Side-chain edits to a nanobody against a DUF218 domain-containing protein

The target was a DUF218 domain-containing protein from the Patescibacteria group, possibly a single domain of it: MGNTAAIILGHAIVGNDFSKRQRKRLDRALRLWQENKVEFLITTSGYGRLFNRSTHALGDRMKEYLISRGVPQDKVLNEKRSRNTKENAFFSLPLVMDQNVTEVFLVTSYPHSLRAEKIFRAIYPKNIMIHTVVSDVWTGLWTPWDLFWELMGWLKLGITSLRNRF

The starting binder was a nanobody (VHH): QVQLQESGGGLVQPGGSLRLSCTASESLSDNMFIGWYRQISGKERELVARILRKFPLTDYSDSVKGRFTITRDNTKNTVYLQMNSLKRGDTAVYYCNAFGWRGSSRVNIWGQGTQVTVSS

Predicted complex (target, then binder):
Amino acid sequence: MGNTAAIILGHAIVGNDFSKRQRKRLDRALRLWQENKVEFLITTSGYGRLFNRSTHALGDRMKEYLISRGVPQDKVLNEKRSRNTKENAFFSLPLVMDQNVTEVFLVTSYPHSLRAEKIFRAIYPKNIMIHTVVSDVWTGLWTPWDLFWELMGWLKLGITSLRNRF
Amino acid sequence: QVQLQESGGGLVQPGGSLRLSCTASESLSDNMFIGWYRQISGKERELVARILRKFPLTDYSDSVKGRFTITRDNTKNTVYLQMNSLKRGDTAVYYCNAFGWRGSSRVNIWGQGTQVTVSS
């Protein structure tokens, strides 16, 4: 009988705005909130550090956006320390536990959703249900950059599994 | 009733090193954080370092990054805190903590604490 949260995986800020992908993730999570599917929204710092020189700013900007769209401030939890997806899972887990959350919706984009789900399942306790939610708006074909980052993420995951049991 | 036992505290000069150990009386779940908090006299307990039992993912407070290293030995149910380049401001009681889920139950377990004093 626990609470439900959406965890919004970070992507990027471009100039003074969210990347298109980041905004789609935020709007999808906002819809979960508006439909009463989640009780908390958890914002995370992004990966793709080549584009996000200050990861603290991404999480803060996401929280401001959600509050400006009507989410109460105390329902938006901001995780600021992550630099990659593994850290998103690691640093969000105390927030999830503190709020007695037993069900999470991972809000991300395809194809990252496949790797993100595997990472969160490995780190999160089994009694917390994880649903992966892909942004509603289809973004077209993957760019070579998207493929590069997913490949590097899967390679890192494989190497980590061999050395450190994930 | 899991118990956490700390050891390794003591008196050390500034710039010195200490290694704290924390041993759990039984195996902890893979999804639990285990680590160290400290209480500086007159202040609230604050996080020093913690690690997830299953993964070498670590969380350090900014005040100790680069100086302290947390490691674990799951076969001995033990975590270690290597404290290097100690400063007078590191003087505190250091508590081992285990926090997370054990089966379907949330747990938050504290050790008795060990005094670390940095003094010339």

The site centred on a largely hydrophobic helical surface of the target, comprising F90, F91, L93, P94, M97, A122 and I123, along with loop residues such as R81, P125 and N127. Numbering runs sequentially along each chain and follows no antibody scheme. All structures and outcomes here were computed, and none was measured. Each candidate was built on, and compared with, the best design so far, called the template.

Candidate 1. The edit was W101F in CDR3, where the tryptophan lay against target M97, P125 and N127. Relative to the template, predicted binding improved. The phenylalanine kept those contacts and added target I128. Elsewhere, target R81 lost its hydrogen bond to the binder's Y60 backbone and lay near binder R50 instead of K65. The smaller ring probably fitted more easily between helix and loop. W101F was carried forward.

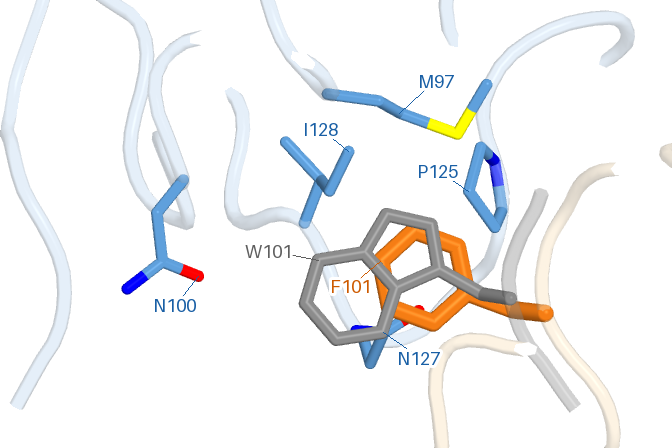
W101F with target M97, N100, P125, N127 and I128, the old side chain in gray, the new one in orange and the target residues in blue. Each close-up shows one of several predicted models, with close polar atoms joined by dashes; the text follows the consensus of the predictions, so the two can differ.

Candidate 2. R106Q replaced a CDR3 arginine that hydrogen-bonded to the backbone of target M97. In the prediction, the edit appeared to compromise binding. Glutamine kept the hydrogen bond and also rested against M97, so the contacts did not explain the decline. The template was retained.

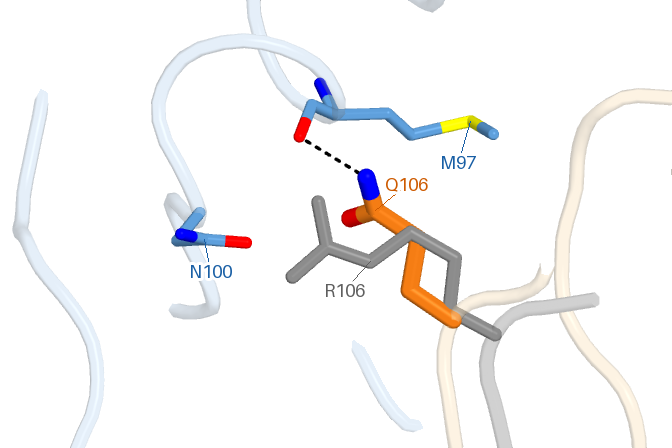
R106Q beside target M97 and N100.

Candidate 3. F33L changed a CDR1 residue that sat on target F90, L93, P94 and M97. It was modelled as a strongly affinity-enhancing change. Leucine touched the same residues, while binder L52 and L57 both reached target I123 and the binder's G103 backbone gained a hydrogen bond to target N127. Less bulk at this central position may have let the other loops settle closer. F33L joined W101F in the template.

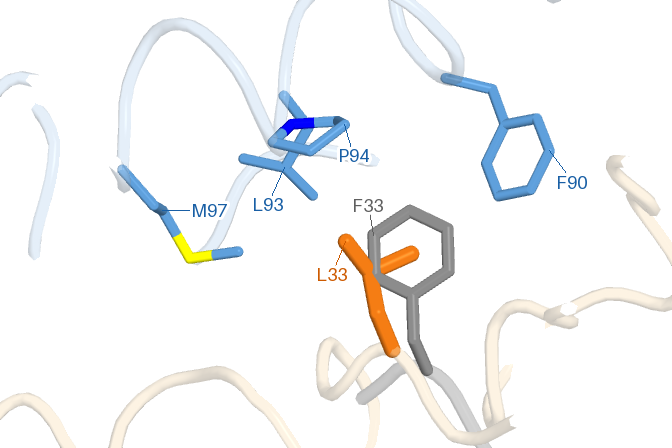
F33L among target F90, L93, P94 and M97.

Candidate 4. L57F altered a CDR2 leucine in contact with target K86, F90 and I123. With this edit, predicted affinity fell sharply. The phenylalanine lay on target F91 and P94 instead. Binder N31 lost its hydrogen bond to target A122 and its contact with Y124, and binder L33 lost target L93. The ring apparently could not occupy the leucine's place and disturbed CDR1 as well. The edit was dropped.

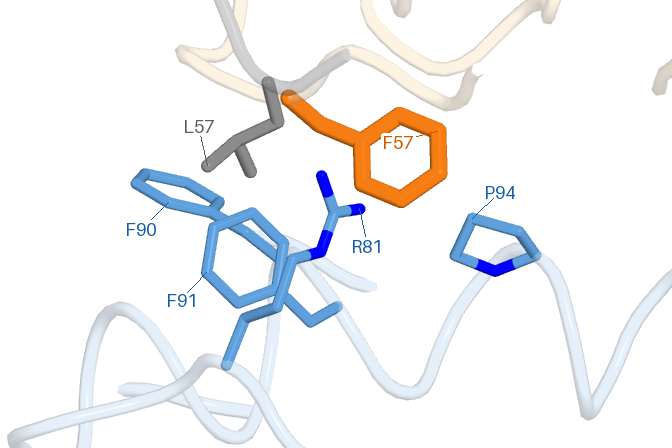
L57F in superimposed models, with target R81, F90, F91 and P94.

Candidate 5. N31W+L33Y edited CDR1. N31 had hydrogen-bonded to the backbone of target A122 and I123 and touched Y124 and P125, while L33 had covered target F90, L93, P94 and M97. Upon these edits, the complex was predicted to form far less readily, and the binder could not be placed reliably. Lost hydrogen bonding and added bulk were both plausible causes, but neither edit was tested alone. The template stood.

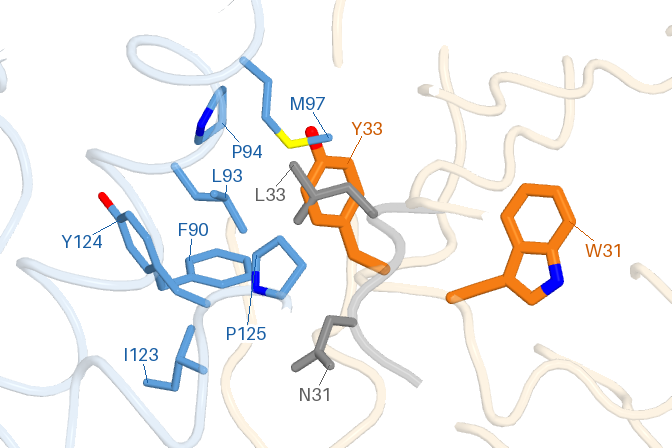
N31W+L33Y with target F90, L93, P94, M97, I123, Y124 and P125.

Candidate 6. L57K put lysine in place of the CDR2 leucine that met target K86, F90 and I123. Against the template, computed binding deteriorated severely, and no trustworthy arrangement of the complex emerged. A positive charge was probably costly to bury against nonpolar side chains, particularly beside the target's own K86. Leucine was kept.

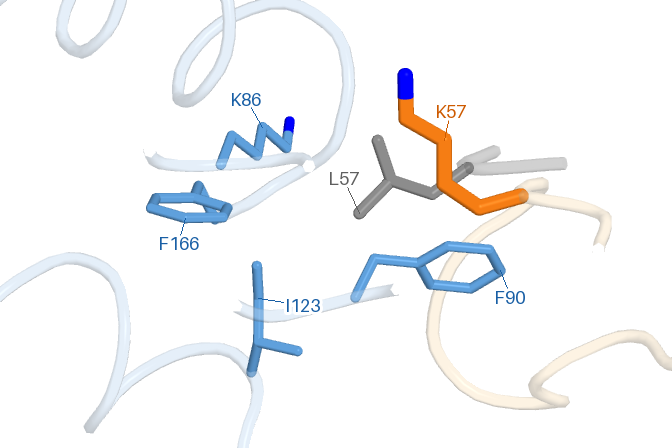
L57K near target K86, F90, I123 and F166.

Candidate 7. L52M+P56E changed CDR2, where L52 leaned on target F90 and I123 and P56 only grazed target R165. The pair appeared to weaken modelled binding. Methionine kept the leucine's partners, and the glutamate formed a salt bridge with target R163. However, binder N31, L33 and F55 lost touch with target Y124, L93 and F166, respectively. The new ion pair seemingly did not repay the looser packing, though the loss could not be assigned to either edit. Neither was kept.

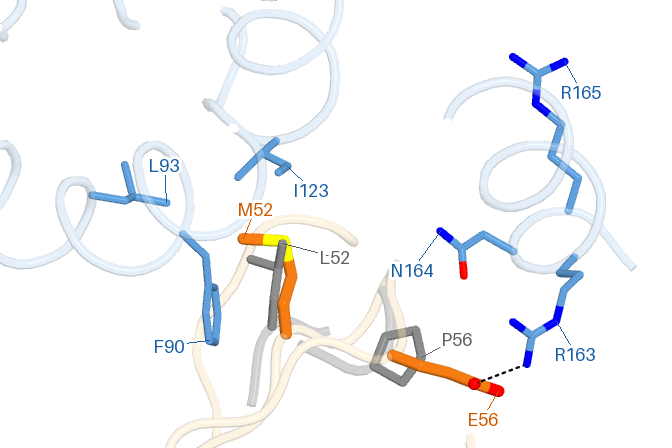
L52M+P56E with target F90, L93, I123, R163, N164 and R165.

Candidate 8. L52Y replaced the same CDR2 leucine, which bridged target F90 and I123. This was computed to be a strongly affinity-reducing change. The binder's position became too uncertain for new contacts to be read. A rigid ring with a polar hydroxyl was probably too much for the nonpolar space that leucine filled. The template was unchanged.

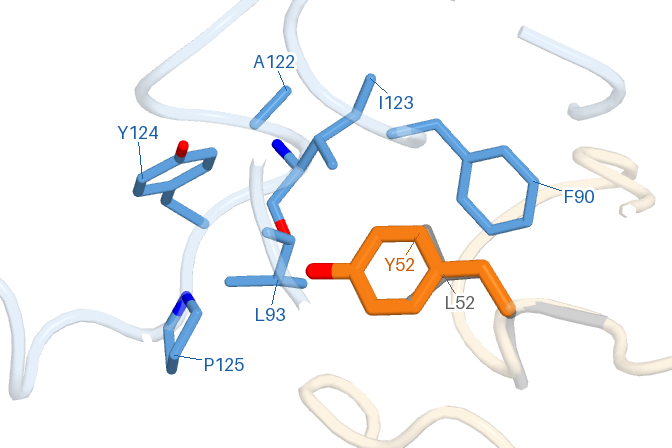
L52Y overlaid on the template, with target F90, L93, A122, I123, Y124 and P125.

Candidate 9. G100D gave a side chain to a CDR3 glycine that only brushed target M97. With it, expected affinity fell steeply, and the model offered no dependable binding geometry. The glycine's faint contact did not account for so large an effect. The loop may have needed glycine's backbone freedom, or lacked room for a carboxylate near M97. Glycine stayed.

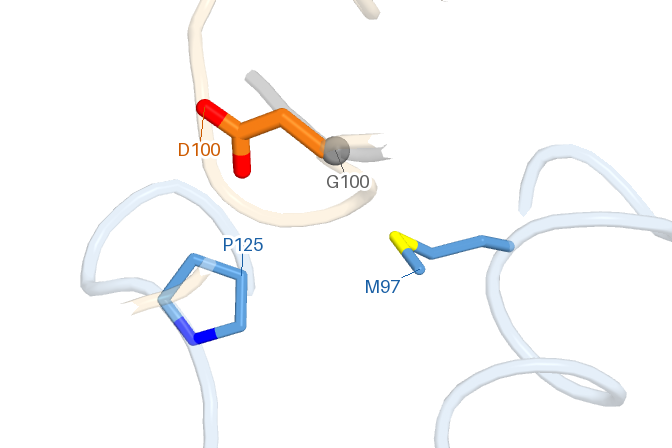
G100D overlaid on the template, with target M97 and P125.

Candidate 10. F55K exchanged a CDR2 ring that rested on target A122, I123 and F166. Upon this edit, the complex was expected to form less readily. Lysine kept only A122, and binder L52 also lost target I123, although binder P56 picked up target N164. A slender, charged chain probably could not cover the hydrophobic surface as the ring had. The edit was set aside.

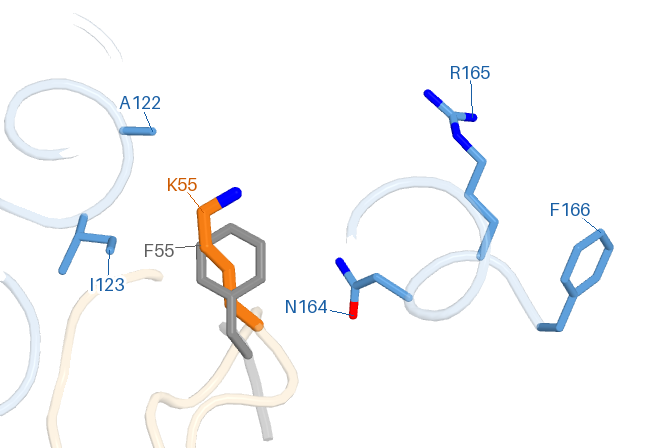
F55K with target A122, I123, N164, R165 and F166.

Candidate 11. L57I swapped the CDR2 leucine on target K86, F90 and I123 for its isomer. Relative to the template, predicted binding deteriorated greatly. Isoleucine touched the same residues, so the contacts gave no explanation. Branching closer to the backbone may have strained the loop or worsened the fine fit. Leucine remained.

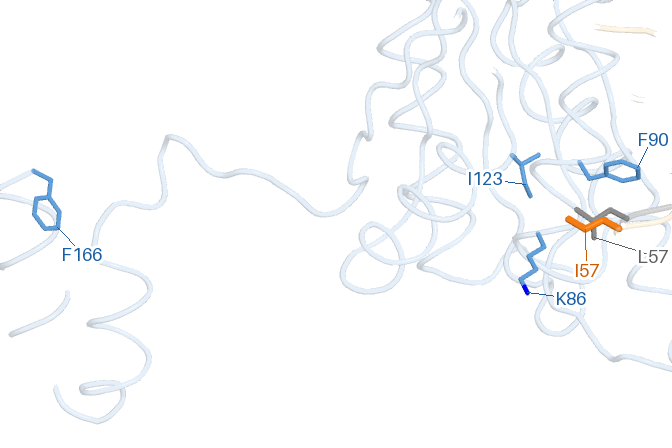
L57I beside target K86, F90, I123 and F166.

Candidate 12. R106D reversed the charge of a CDR3 residue that, in this template, hydrogen-bonded to target N100 as well as the M97 backbone. By the calculation, the edit appeared to compromise binding severely. Aspartate made no consistent contact, and the binder sat differently on the target. Being short and unable to donate a hydrogen bond, its side chain presumably could not replace the link to M97. The edit was not adopted.

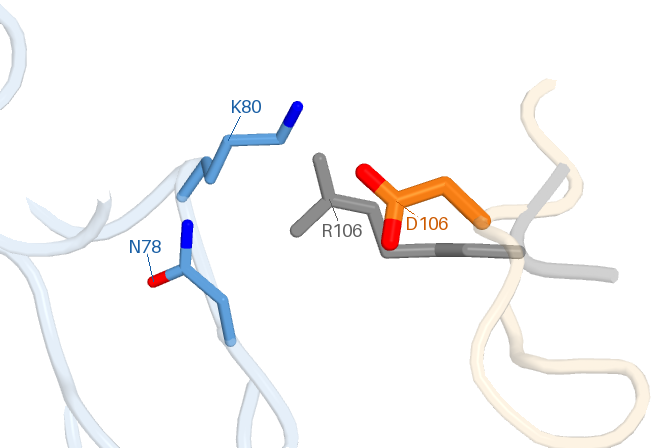
R106D in superimposed models, with target N78 and K80.

Candidate 13. L57A+F101L reduced side chains in CDR2 and CDR3. L57 had touched target K86, F90 and I123, and F101 had touched target P125, N127 and I128. The variant was predicted to be a heavily affinity-reducing change, with no well-defined placement on the target. Removing hydrophobic volume from both loops probably left too little packing, though each edit's share was unknown. Both were discarded.

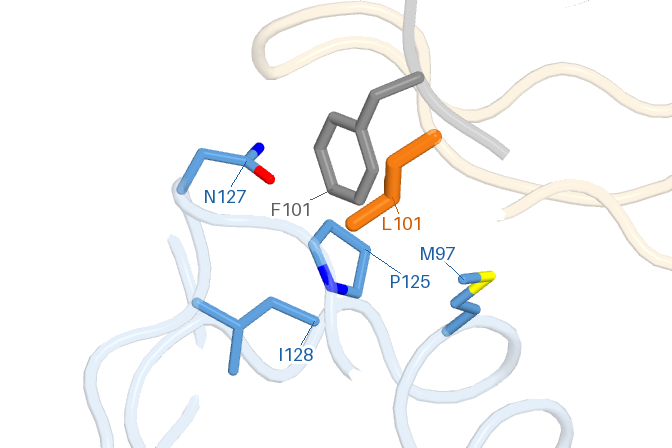
The F101L edit with target M97, P125, N127 and I128.

Candidate 14. L52Y+D59K edited CDR2. L52 had contacted target F90 and I123, while D59 had formed a salt bridge with target R81 and lain against F90 and F91. With the pair, computed affinity fell sharply, and the binding mode was unresolved. Lysine would be expected to repel R81, but L52Y alone had already caused a large predicted loss, so the cost of D59K was not established. The template was retained.

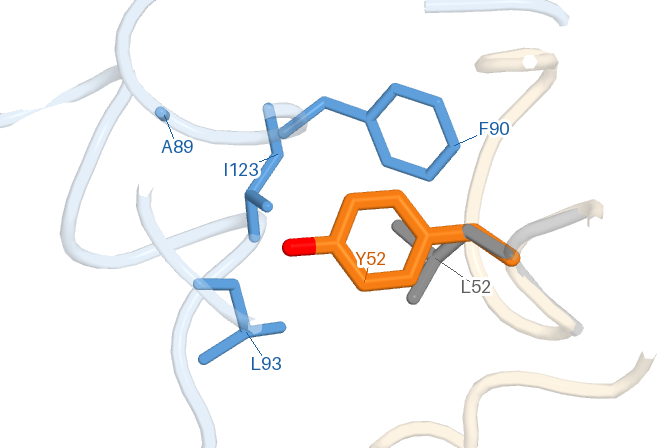
The L52Y edit overlaid on the template, with target A89, F90, L93 and I123.

Candidate 15. P56A replaced the CDR2 proline that made a glancing contact with target R165. Upon this edit, the modelled complex formed less readily. Alanine had no persistent partner, and binder N31 lost its contact with target Y124. Proline may have served mainly to shape the loop between binder F55 and L57, a reading also consistent with candidate 7. Proline was kept.

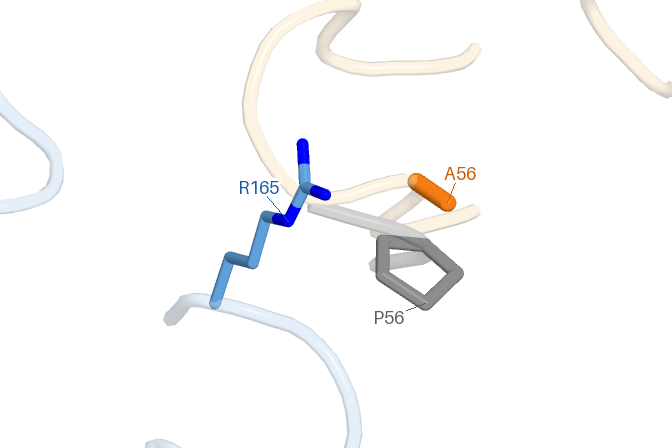
P56A near target R165.

Candidate 16. R102L+R106Q replaced CDR3 arginines. R102 had no stable contact with the target, whereas R106 hydrogen-bonded to target N100 and the M97 backbone. Relative to the template, predicted binding improved. L102 likewise stayed out of regular contact, while Q106 preserved the hydrogen bonds and added packing against M97. R106Q alone had been unfavorable in candidate 2, before F33L entered the template. The difference could therefore have come from R102L, from the changed background, or from the combination. Both edits were carried forward.

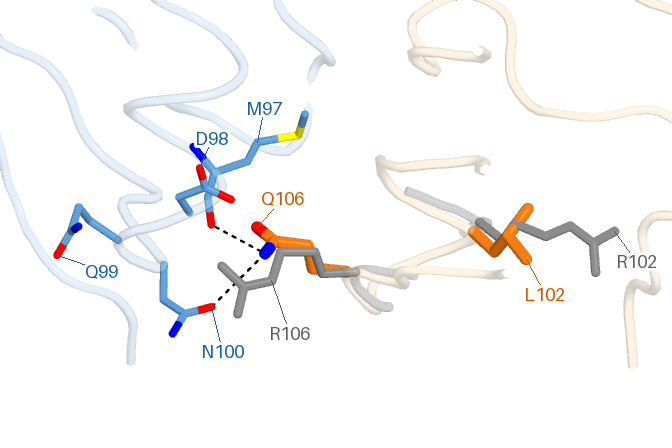
R102L+R106Q with target M97, D98, Q99 and N100.

The best design overall was candidate 16, carrying F33L+W101F+R102L+R106Q: QVQLQESGGGLVQPGGSLRLSCTASESLSDNMLIGWYRQISGKERELVARILRKFPLTDYSDSVKGRFTITRDNTKNTVYLQMNSLKRGDTAVYYCNAFGFLGSSQVNIWGQGTQVTVSS

Its predicted binding was far better than that of the starting nanobody, and its interface was modelled with confidence.

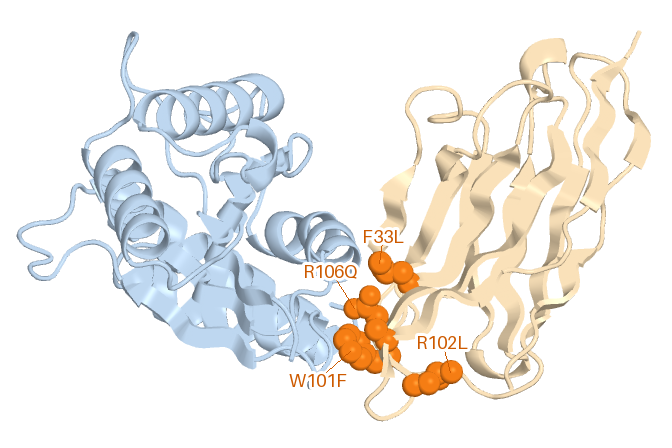
The whole final complex, with the target in pale blue, the binder in pale orange and the side chains that differ from the start as orange spheres.

For this target, the predictions favored closely sized aliphatic side chains around F90. Binder L33 covered target F90, L93, P94 and M97, while binder L52 and L57 spanned target F90 and I123. Leucine was much preferred to phenylalanine at 33, and every replacement tried at 57, even isoleucine, fared far worse. Phenylalanine suited the flanks, at binder position 55 against target A122, I123 and F166, and at 101 against target M97, P125, N127 and I128. Binder F99, which was never edited, lay on target M97 and D98.

Around that core, the favored design held polar contacts: binder N31 to the backbone of target A122 and I123, binder D59 to target R81, and the binder's G103 backbone to target N127, none of them tested in isolation. Position 106 appeared to need a hydrogen-bond donor long enough to reach the target's M97 backbone, either arginine or, alongside L102, glutamine. Binder P56 and G100 were best left in place despite their marginal contacts. The predictions argued against aromatic bulk at binder positions 33, 52 and 57, lysine at 55 or 57, and aspartate at 100 or 106.